# Designing a minibinder against an anti-sigma factor antagonist

The target is an anti-sigma factor antagonist from Bacillota.

Target sequence: MAELKINVPENFSVEEADAFRQEINGMFDGGEKQFLFDFSRCVFIDSTGLGVLVGIHKKCVKLGGTLKLKSISSQVMRVFELTRLDKVFDIQA

Starting binder: GSSAVRNPVVRRMFRALYIDLRNGDGEDNSVVEALIEIFVESSDDDEDEAWEDLKRFVEQAFEYQGVDEEEKRRLLRRAKRRFEAFIRRRRQQ

Modelled complex:
């Protein structure tokens, strides 16, 4: 199991979300398909950021890879709960 | 106010959703279309459940914004039209 640990942006929205998506897509193109996203720096996420996560999740599933999320703050976690994505993602304690 | 309304991450998402419903046209990276994709994923591609989840989420945003009943009806119709358009495009893939 050779998962890559990646820090998500502090403000996971708009330009930072798009830059993150492009970075991960580059890693997919390089053959990576197992990721651990660390949210310890993340204080904000919006629909753009959530959409990026959903797209990455779907691609991991398609490629037989994995996506795990960790260190999500209570404020950000509430958004996952309201969109029911807390039941989709493998969220580490 | 409820705990959801006091959460600054949730507040910004509800506001962005309301603005997009009022003014947006469904272009790429629009808040509404991003949320449609999120709810389709969280409902495991159950389109009826995805619509009900989106509708509930949109209605919560309206309560937060204090939207009057006439505007609620108008914006819900717009949300439904954008949902149906998104689903038609998805089915064509």
């Amino acid at each position: 199991m050779a998962e890559l640990k990646i820090n998500v942006p502090e403000n996971f929205s708009v330009e930072e979300a798009d830059a993150f998506r492009q970075e991960i897509n580059g890693m997919f193109d390089g053959g990576e398909k197992q990721f651990l996203f660390d949210f310890s720096r993340c204080v904000f996420i919006d629909s753009t950021g959530l959409g990026v996560l959903v797209g990455i999740h779907k691609k991991c599933v398609k490629l037989g890879g994995t996506l795990k999320l960790k260190s999500i703050s209570s404020q950000v976690m509430r958004v996952f709960e309201l969109t029911r994505l807390d039941k989709v993602f493998d969220i580490q304690a | 106010g409820s705990s959801a309304v006091r959460n600054p991450v949730v507040r910004r998402m509800f506001r962005a959703l309301y603005i997009d419903l009022r003014n947006g046209d469904g272009e790429d990276n629009s808040v509404v279309e991003a949320l449609i994709e999120i709810f389709v994923e969280s409902s495991d591609d159950d389109e009826d459940e995805a619509w009900e989840d989106l509708k509930r989420f949109v209605e919560q945003a309206f309560e937060y914004q204090g939207v009057d009943e006439e505007e609620k009806r108008r914006l819900l119709r717009r949300a439904k039209r954008r949902f149906e358009a998104f689903i038609r495009r998805r089915r064509q893939q």

All structures and binding effects here are model predictions, so experiments might show something different.

## Candidate 1: Asn7 to Asp, Val31 to His, Glu37 to Asp

The binder's Asn7, in a loop, hydrogen-bonds to the backbone of the target's Gln75. In binder helix 3, Val31 grazes the target's Ser47, and Glu37 forms a salt bridge with the target's Lys58.

Basically, the trio pushes predicted binding downward, and the starting design stays. Asp7 trades Gln75 for a salt bridge with the target's Arg78, His31 hydrogen-bonds to Ser47, and Asp37 keeps its bridge. However, the binder's Ser42 loses a hydrogen bond to the backbone of the target's Thr83. The lost backbone bonds may outweigh the gains.

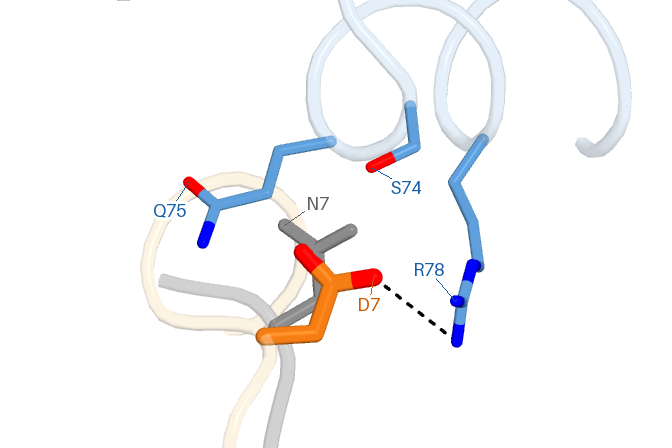
Asn7 to Asp beside the target's Ser74, Gln75 and Arg78, with the old side chain gray, the new one orange and target residues blue. Here and below, any dashes link polar atoms that lie close in one sampled model; the text follows the consensus of the predictions, so the two can differ.

## Candidate 2: Arg12 to Ala, Glu27 to Phe, Asp53 to Arg

Arg12, in binder helix 2, leans on the target's Phe44, while the loop residue Glu27 makes no lasting contact. Asp53, in helix 4, forms a salt bridge with the target's Arg84.

Together, these substitutions enhance predicted affinity, and all three carry forward in the best design so far. Ala12 still reaches Phe44, and Phe27 stays off the target. Arg53 lies against Arg84 despite their shared charge, and the binder's Glu49 also loses its bridge to Arg84. Arginines can stack their flat ends, which might help, but no single substitution can take the credit.

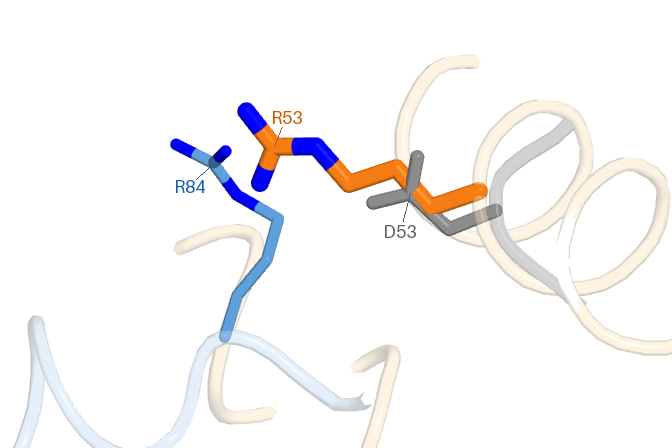
Asp53 to Arg beside the target's Arg84.

## Candidate 3: Ala34 to Lys, Leu35 to Ala, Glu41 to Val

All three sit in binder helix 3. Ala34 and Leu35 touch the target's Ser47, and Glu41 lies along its Val54 and Lys58.

The predicted effect on binding is neutral, and the set is dropped. Lys34 adds a hydrogen bond to the target's Thr48, Ala35 falls out of contact, and Val41 keeps only Val54. Gains and losses may cancel.

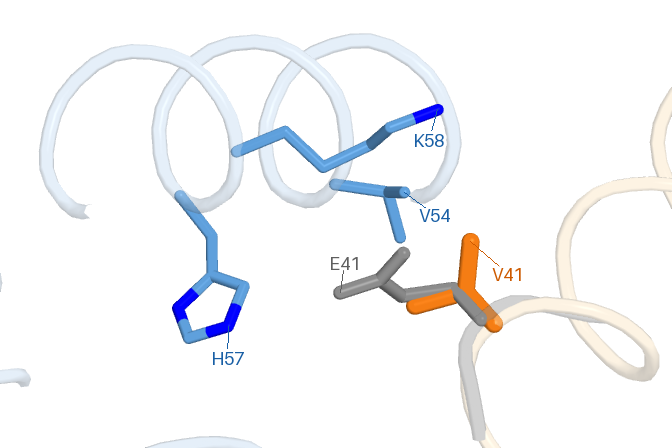
Glu41 to Val with the target's Val54, His57 and Lys58.

## Candidate 4: Val31 to His

The binder's Val31 only brushes the target's Ser47.

Against the best design so far, Val31 to His is predicted to leave binding about the same, so Val31 stays. His31 hydrogen-bonds to Ser47, while the binder's Met13 loses the target's Leu50. A hydrogen bond at the rim often earns little, because water could supply one too.

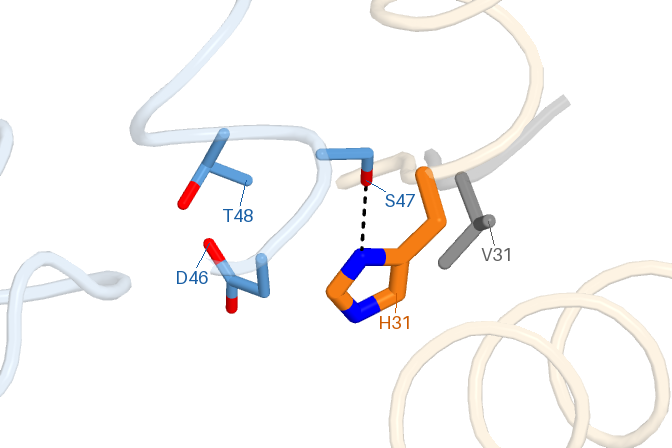
Val31 to His near the target's Asp46, Ser47 and Thr48.

## Candidate 5: Asn7 to Leu, Phe14 to Ser, Val31 to His

The binder's Asn7 bonds to the backbone of the target's Gln75. Phe14, in helix 2, grazes the target's Leu82, and Val31 grazes its Ser47.

Basically, the combination pushes predicted binding far downward and is rejected. The binder can no longer be placed reliably on the target. Since His31 alone is tolerated, suspicion falls on the other two: leucine's side chain cannot hydrogen-bond, and serine removes a large hydrophobic ring.

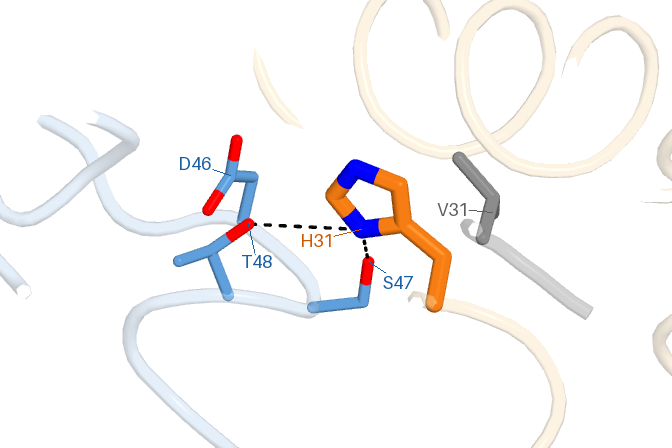
Val31 to His with the target's Asp46, Ser47 and Thr48.

## Candidate 6: Phe14 to Met

The binder's Phe14 makes only glancing contact with the target's Leu82.

This substitution sharply reduces predicted affinity, so Phe14 stays. No trustworthy bound arrangement emerges, which so light a contact cannot explain. The ring may brace the binder's own helices in a way that neither flexible methionine nor small serine can.

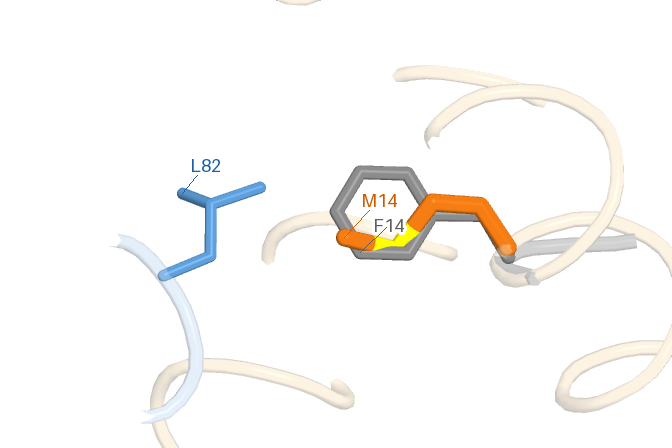
Phe14 to Met near the target's Leu82.

## Candidate 7: Ser30 to Lys, Val31 to His, Gln65 to Met

The binder's Ser30, in a loop, and Gln65, in helix 4, have no persistent target partners. Val31 skims the target's Ser47.

The modelled effect on binding is neutral, and nothing carries forward. Lys30 reaches the target's Thr48, His31 again bonds to Ser47, and Met65 stays clear. Meanwhile, the binder's Met13 and Phe57 lose the target's Leu50 and Leu82, respectively. Contacts seem to be redistributed without net benefit.

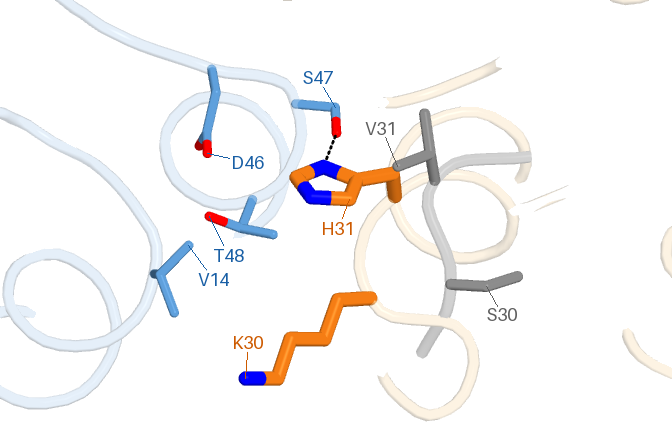
Val31 to His and Ser30 to Lys with the target's Val14, Asp46, Ser47 and Thr48.

## Candidate 8: Pro8 to Glu, Arg53 to Lys, Phe57 to Leu

Pro8, in binder helix 2, touches the target's Gln75. In helix 4, Arg53 lies against the target's Arg84 and Phe57 against its Leu82.

Compared with the best design so far, this is predicted to be a much poorer binder, and it is discarded. Its position on the target is too uncertain to read contacts from. Losing a rigid proline, arginine's flat end or an aromatic ring could each matter.

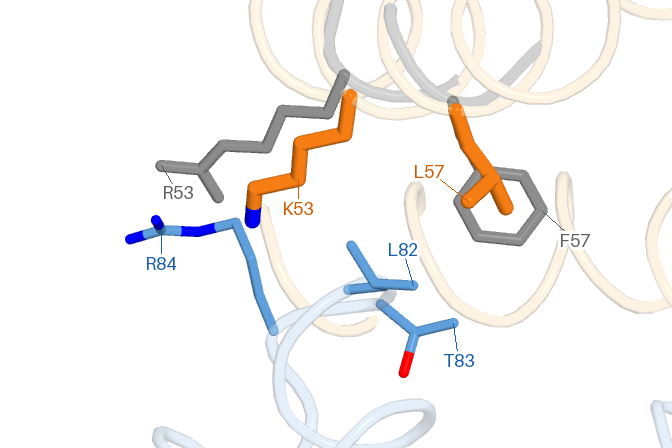
Phe57 to Leu and Arg53 to Lys, overlaid on the earlier design's pose, with the target's Leu82, Thr83 and Arg84.

## Candidate 9: Asn7 to Asp, Met13 to Leu, Glu37 to Arg

The binder's Asn7 bonds to the target's Gln75, and Met13, in helix 2, nestles among the target's Asp46, Leu50 and Val79. In the best design so far, Glu37 only just reaches the target's Lys58.

Basically, these changes push predicted binding steeply downward, and none is kept. The binder finds no dependable placement. Branched leucine may fit poorly where methionine bends, and Arg37 could repel Lys58, but neither effect can be separated from that of Asp7.

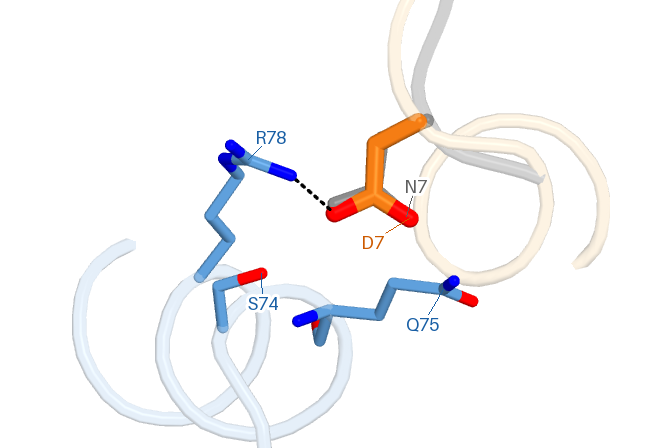
Asn7 to Asp near the target's Ser74, Gln75 and Arg78.

## Candidate 10: Ala34 to Leu

The binder's Ala34 rests against the target's Ser47.

The substitution is neutral with respect to predicted affinity, so alanine stays. Leu34 touches the same serine and finds no new partner. There appears to be room here, but little reward for filling it.

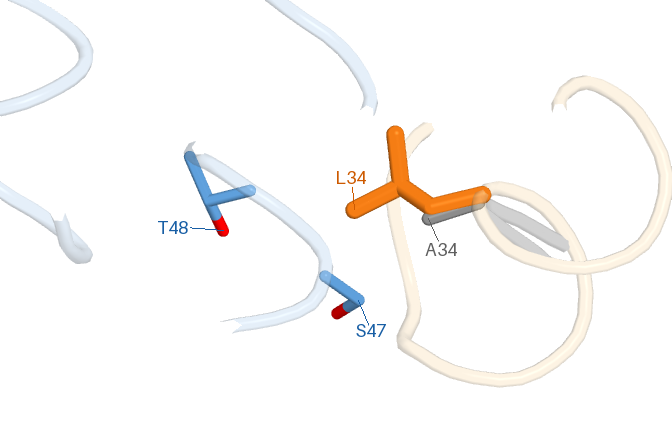
Ala34 to Leu beside the target's Ser47 and Thr48.

## Candidate 11: Glu37 to His, Phe39 to Met, Gln60 to Phe

In binder helix 3, Glu37 brushes the target's Lys58 and Phe39 presses on its Thr83. Gln60, in helix 4, grazes the target's Leu82.

The predicted effect on binding is strongly negative, and the set is dropped. His37 loses contact, Met39 keeps Thr83, and Phe60 settles against Leu82. The binder's Ile38 and Ser42 both let go of Thr83, costing Ser42 its backbone hydrogen bond. That loosened grip may be the problem, though its cause is not isolated.

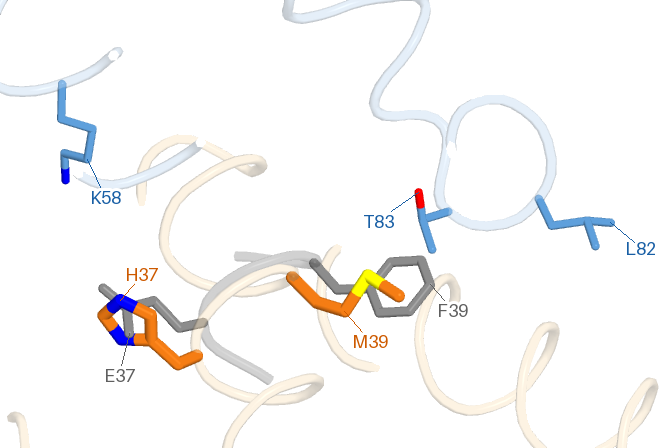
Phe39 to Met and Glu37 to His with the target's Lys58, Leu82 and Thr83.

## Candidate 12: Ala34 to Met, Ile38 to Ser, Arg53 to Glu

The binder's Ala34 touches the target's Ser47, and Arg53 its Arg84. Ile38, in helix 3, sits in a largely hydrophobic patch formed by the target's Leu50, Gly51, Thr83 and Leu85.

Against the best design so far, this is predicted to be a far poorer binder, and it is set aside. Met34 reaches the target's Leu50 and Val54, and Glu53 forms a salt bridge with Arg84. Ser38 bonds to the Thr83 backbone and keeps Leu85, but loses Leu50 and Gly51. A small polar residue probably covers this patch badly, though the other substitutions may contribute.

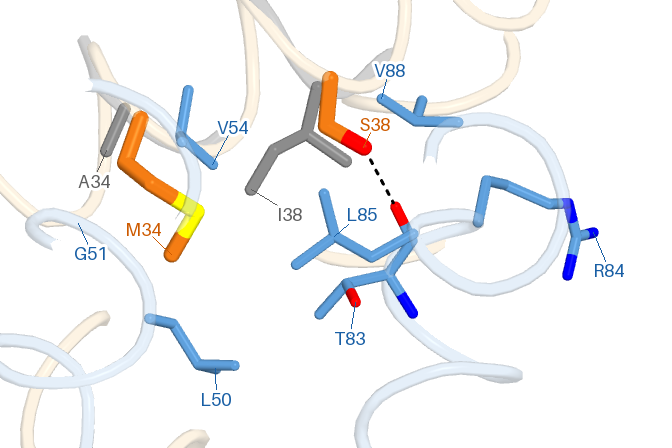
Ile38 to Ser and Ala34 to Met, with the old binder overlaid on the new pose, among target residues including Leu50, Val54, Thr83 and Leu85.

## Candidate 13: Ile38 to Val

The binder's Ile38 contacts the target's Leu50, Gly51, Thr83 and Leu85.

Basically, Ile38 to Val pushes predicted binding upward, giving a new best design so far. Val38 gives up Gly51 and keeps the rest. Being one carbon smaller may let the helix seat more comfortably, while valine, unlike serine, preserves the hydrophobic surface.

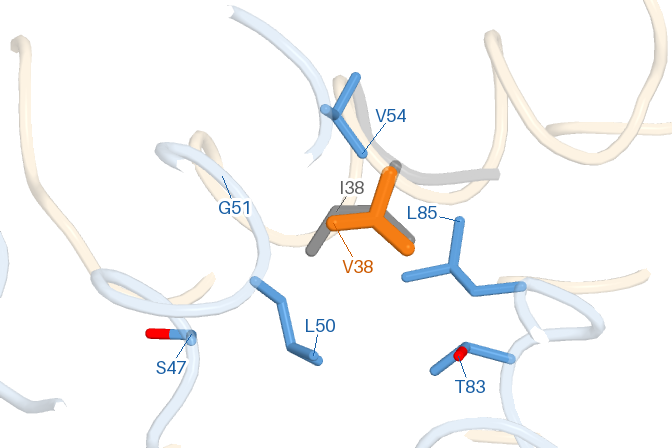
Ile38 to Val among the target's Ser47, Leu50, Gly51, Val54, Thr83 and Leu85.

## Candidate 14: Asn7 to Asp, Asp20 to Arg, Val31 to His

The binder's Asn7 bonds to the backbone of the target's Gln75, and Val31 skims its Ser47. Asp20, in helix 2, has no regular target partner.

These substitutions greatly reduce predicted affinity and are rejected. Asp7 again swaps Gln75 for the target's Arg78, Arg20 grazes the target's Val14, and His31 makes a backbone hydrogen bond with Ser47. The binder's Val9 loses the target's Ile45 and Val79, and Met13 loses its Leu50, suggesting that helix 2 sits less snugly.

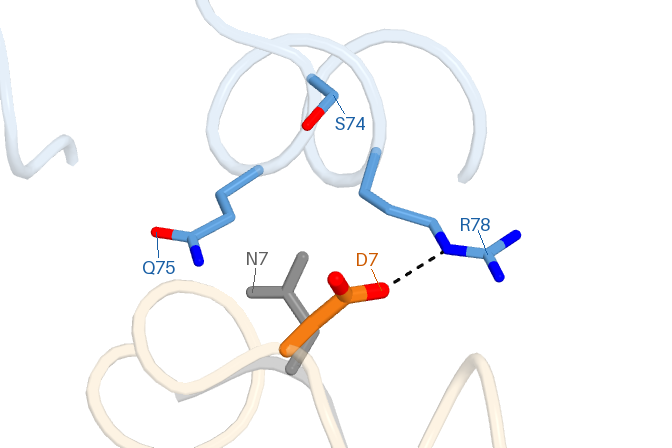
Asn7 to Asp with the target's Ser74, Gln75 and Arg78.

## Candidate 15: Asn7 to Asp

The side chain of the binder's Asn7 is a neutral amide, and the residue hydrogen-bonds to the backbone of the target's Gln75.

The predicted effect of Asn7 to Asp on binding is strongly negative, so asparagine stays. Asp7 still touches Gln75, but the hydrogen bond is gone. Asparagine's side chain can donate such a bond, whereas those of aspartate and leucine cannot, which fits every candidate altered here.

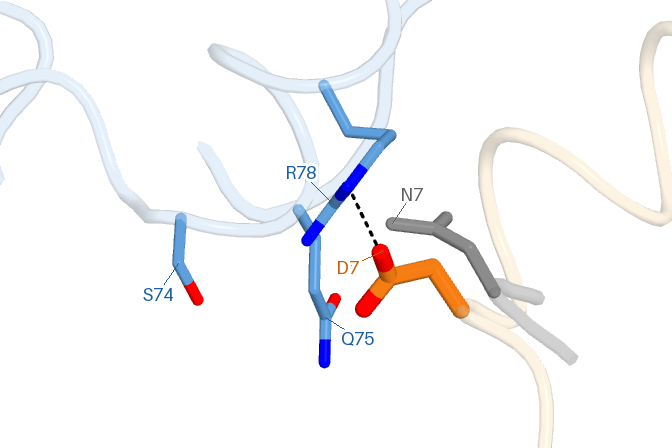
Asn7 to Asp alone, beside the target's Ser74, Gln75 and Arg78.

## Candidate 16: Asp20 to Arg

The binder's Asp20 makes no sustained contact with the target.

Against the best design so far, Asp20 to Arg is predicted to give a much poorer binder, and it is dropped. Arg20 has no stable partner either. The binder's Met13 shifts from the target's Leu50 toward its Ser47, so the charge reversal may disturb helix 2 indirectly.

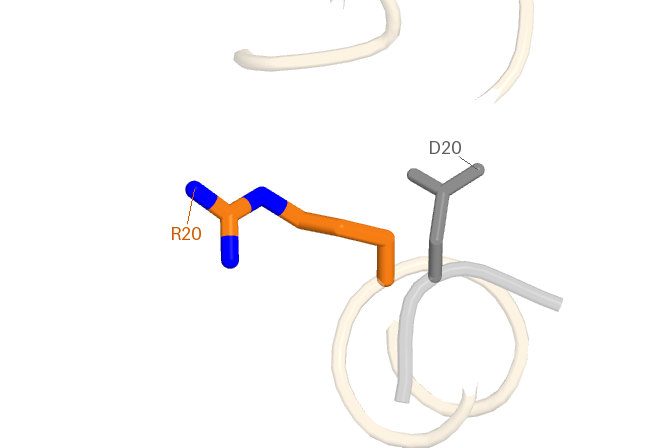
Asp20 to Arg, with no target residue close enough to draw.

## Candidate 17: Leu17 to Met

Leu17, in binder helix 2, does not consistently touch the target.

Basically, Leu17 to Met pushes predicted binding downward, so leucine stays. Met17 also remains out of contact, and the interface offers no explanation. Leucine may simply suit the binder's internal packing better.

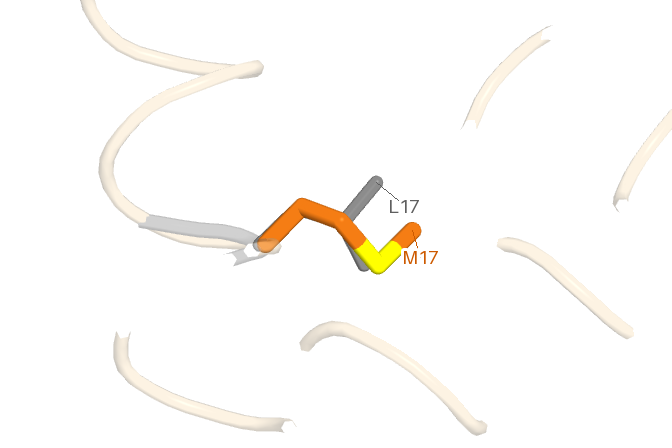
Leu17 to Met, with no target residue near enough to show.

## Candidate 18: Arg53 to Lys

The binder's Arg53 lies alongside the target's Arg84.

The substitution greatly reduces predicted affinity, so arginine stays. Lys53 hardly reaches Arg84, and the binder's Val9 loses the target's Gln75. Lysine keeps the charge but lacks arginine's flat end. Designs with an acid here also fare worse, albeit alongside other changes, so shape may matter more than charge.

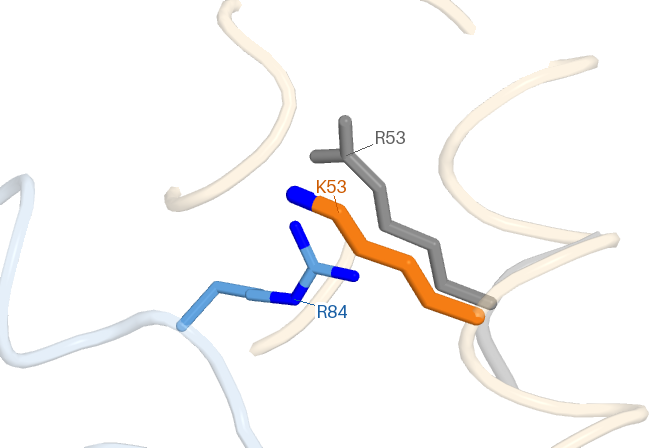
Arg53 to Lys beside the target's Arg84.

## The resulting design

Candidate 13 is the best overall, carrying Arg12 to Ala, Glu27 to Phe, Ile38 to Val and Asp53 to Arg. It is predicted to bind far better than the starting design, with a confidently modelled interface.

Final binder: GSSAVRNPVVRAMFRALYIDLRNGDGFDNSVVEALIEVFVESSDDDEDEAWERLKRFVEQAFEYQGVDEEEKRRLLRRAKRRFEAFIRRRRQQ

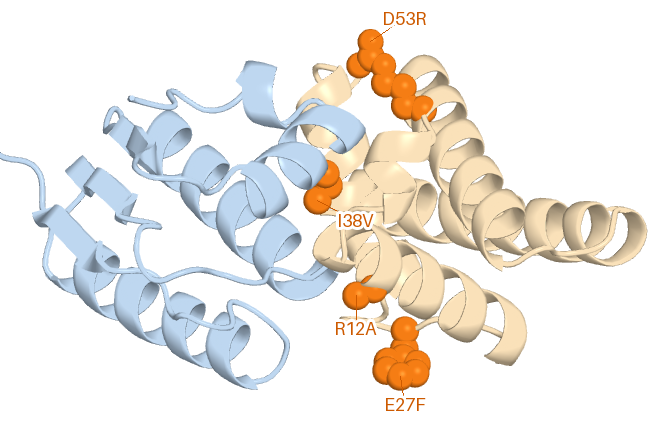
The whole final complex, with the target pale blue, the binder pale orange and the side chains that differ from the start as orange spheres.

## What this target wants

The predictions favor well-fitted hydrophobic side chains at the center. The binder's Val9 and Met13 cover the target's Phe44, Ile45, Leu50 and Val79, while Val10 and Phe57 meet its Leu82. At binder position 38, facing the target's Leu50, Thr83 and Leu85, valine is preferred over isoleucine.

Around that center, they favor hydrogen bonds to the target's backbone, from Asn7 to its Gln75 and from Ser42 to its Thr83. Binder position 53 does best with arginine against the target's Arg84. The binder's Glu37 and Glu41 meet the target's Lys58 and His57, though neither is tested alone.

The predictions argue against aspartate at binder position 7, lysine at 53, and disturbing Phe14, Leu17 or Asp20, which matter despite little or no target contact. Larger side chains at positions 31 and 34 bring no predicted gain, and a new salt bridge is no reason to give up an existing backbone hydrogen bond or hydrophobic contact.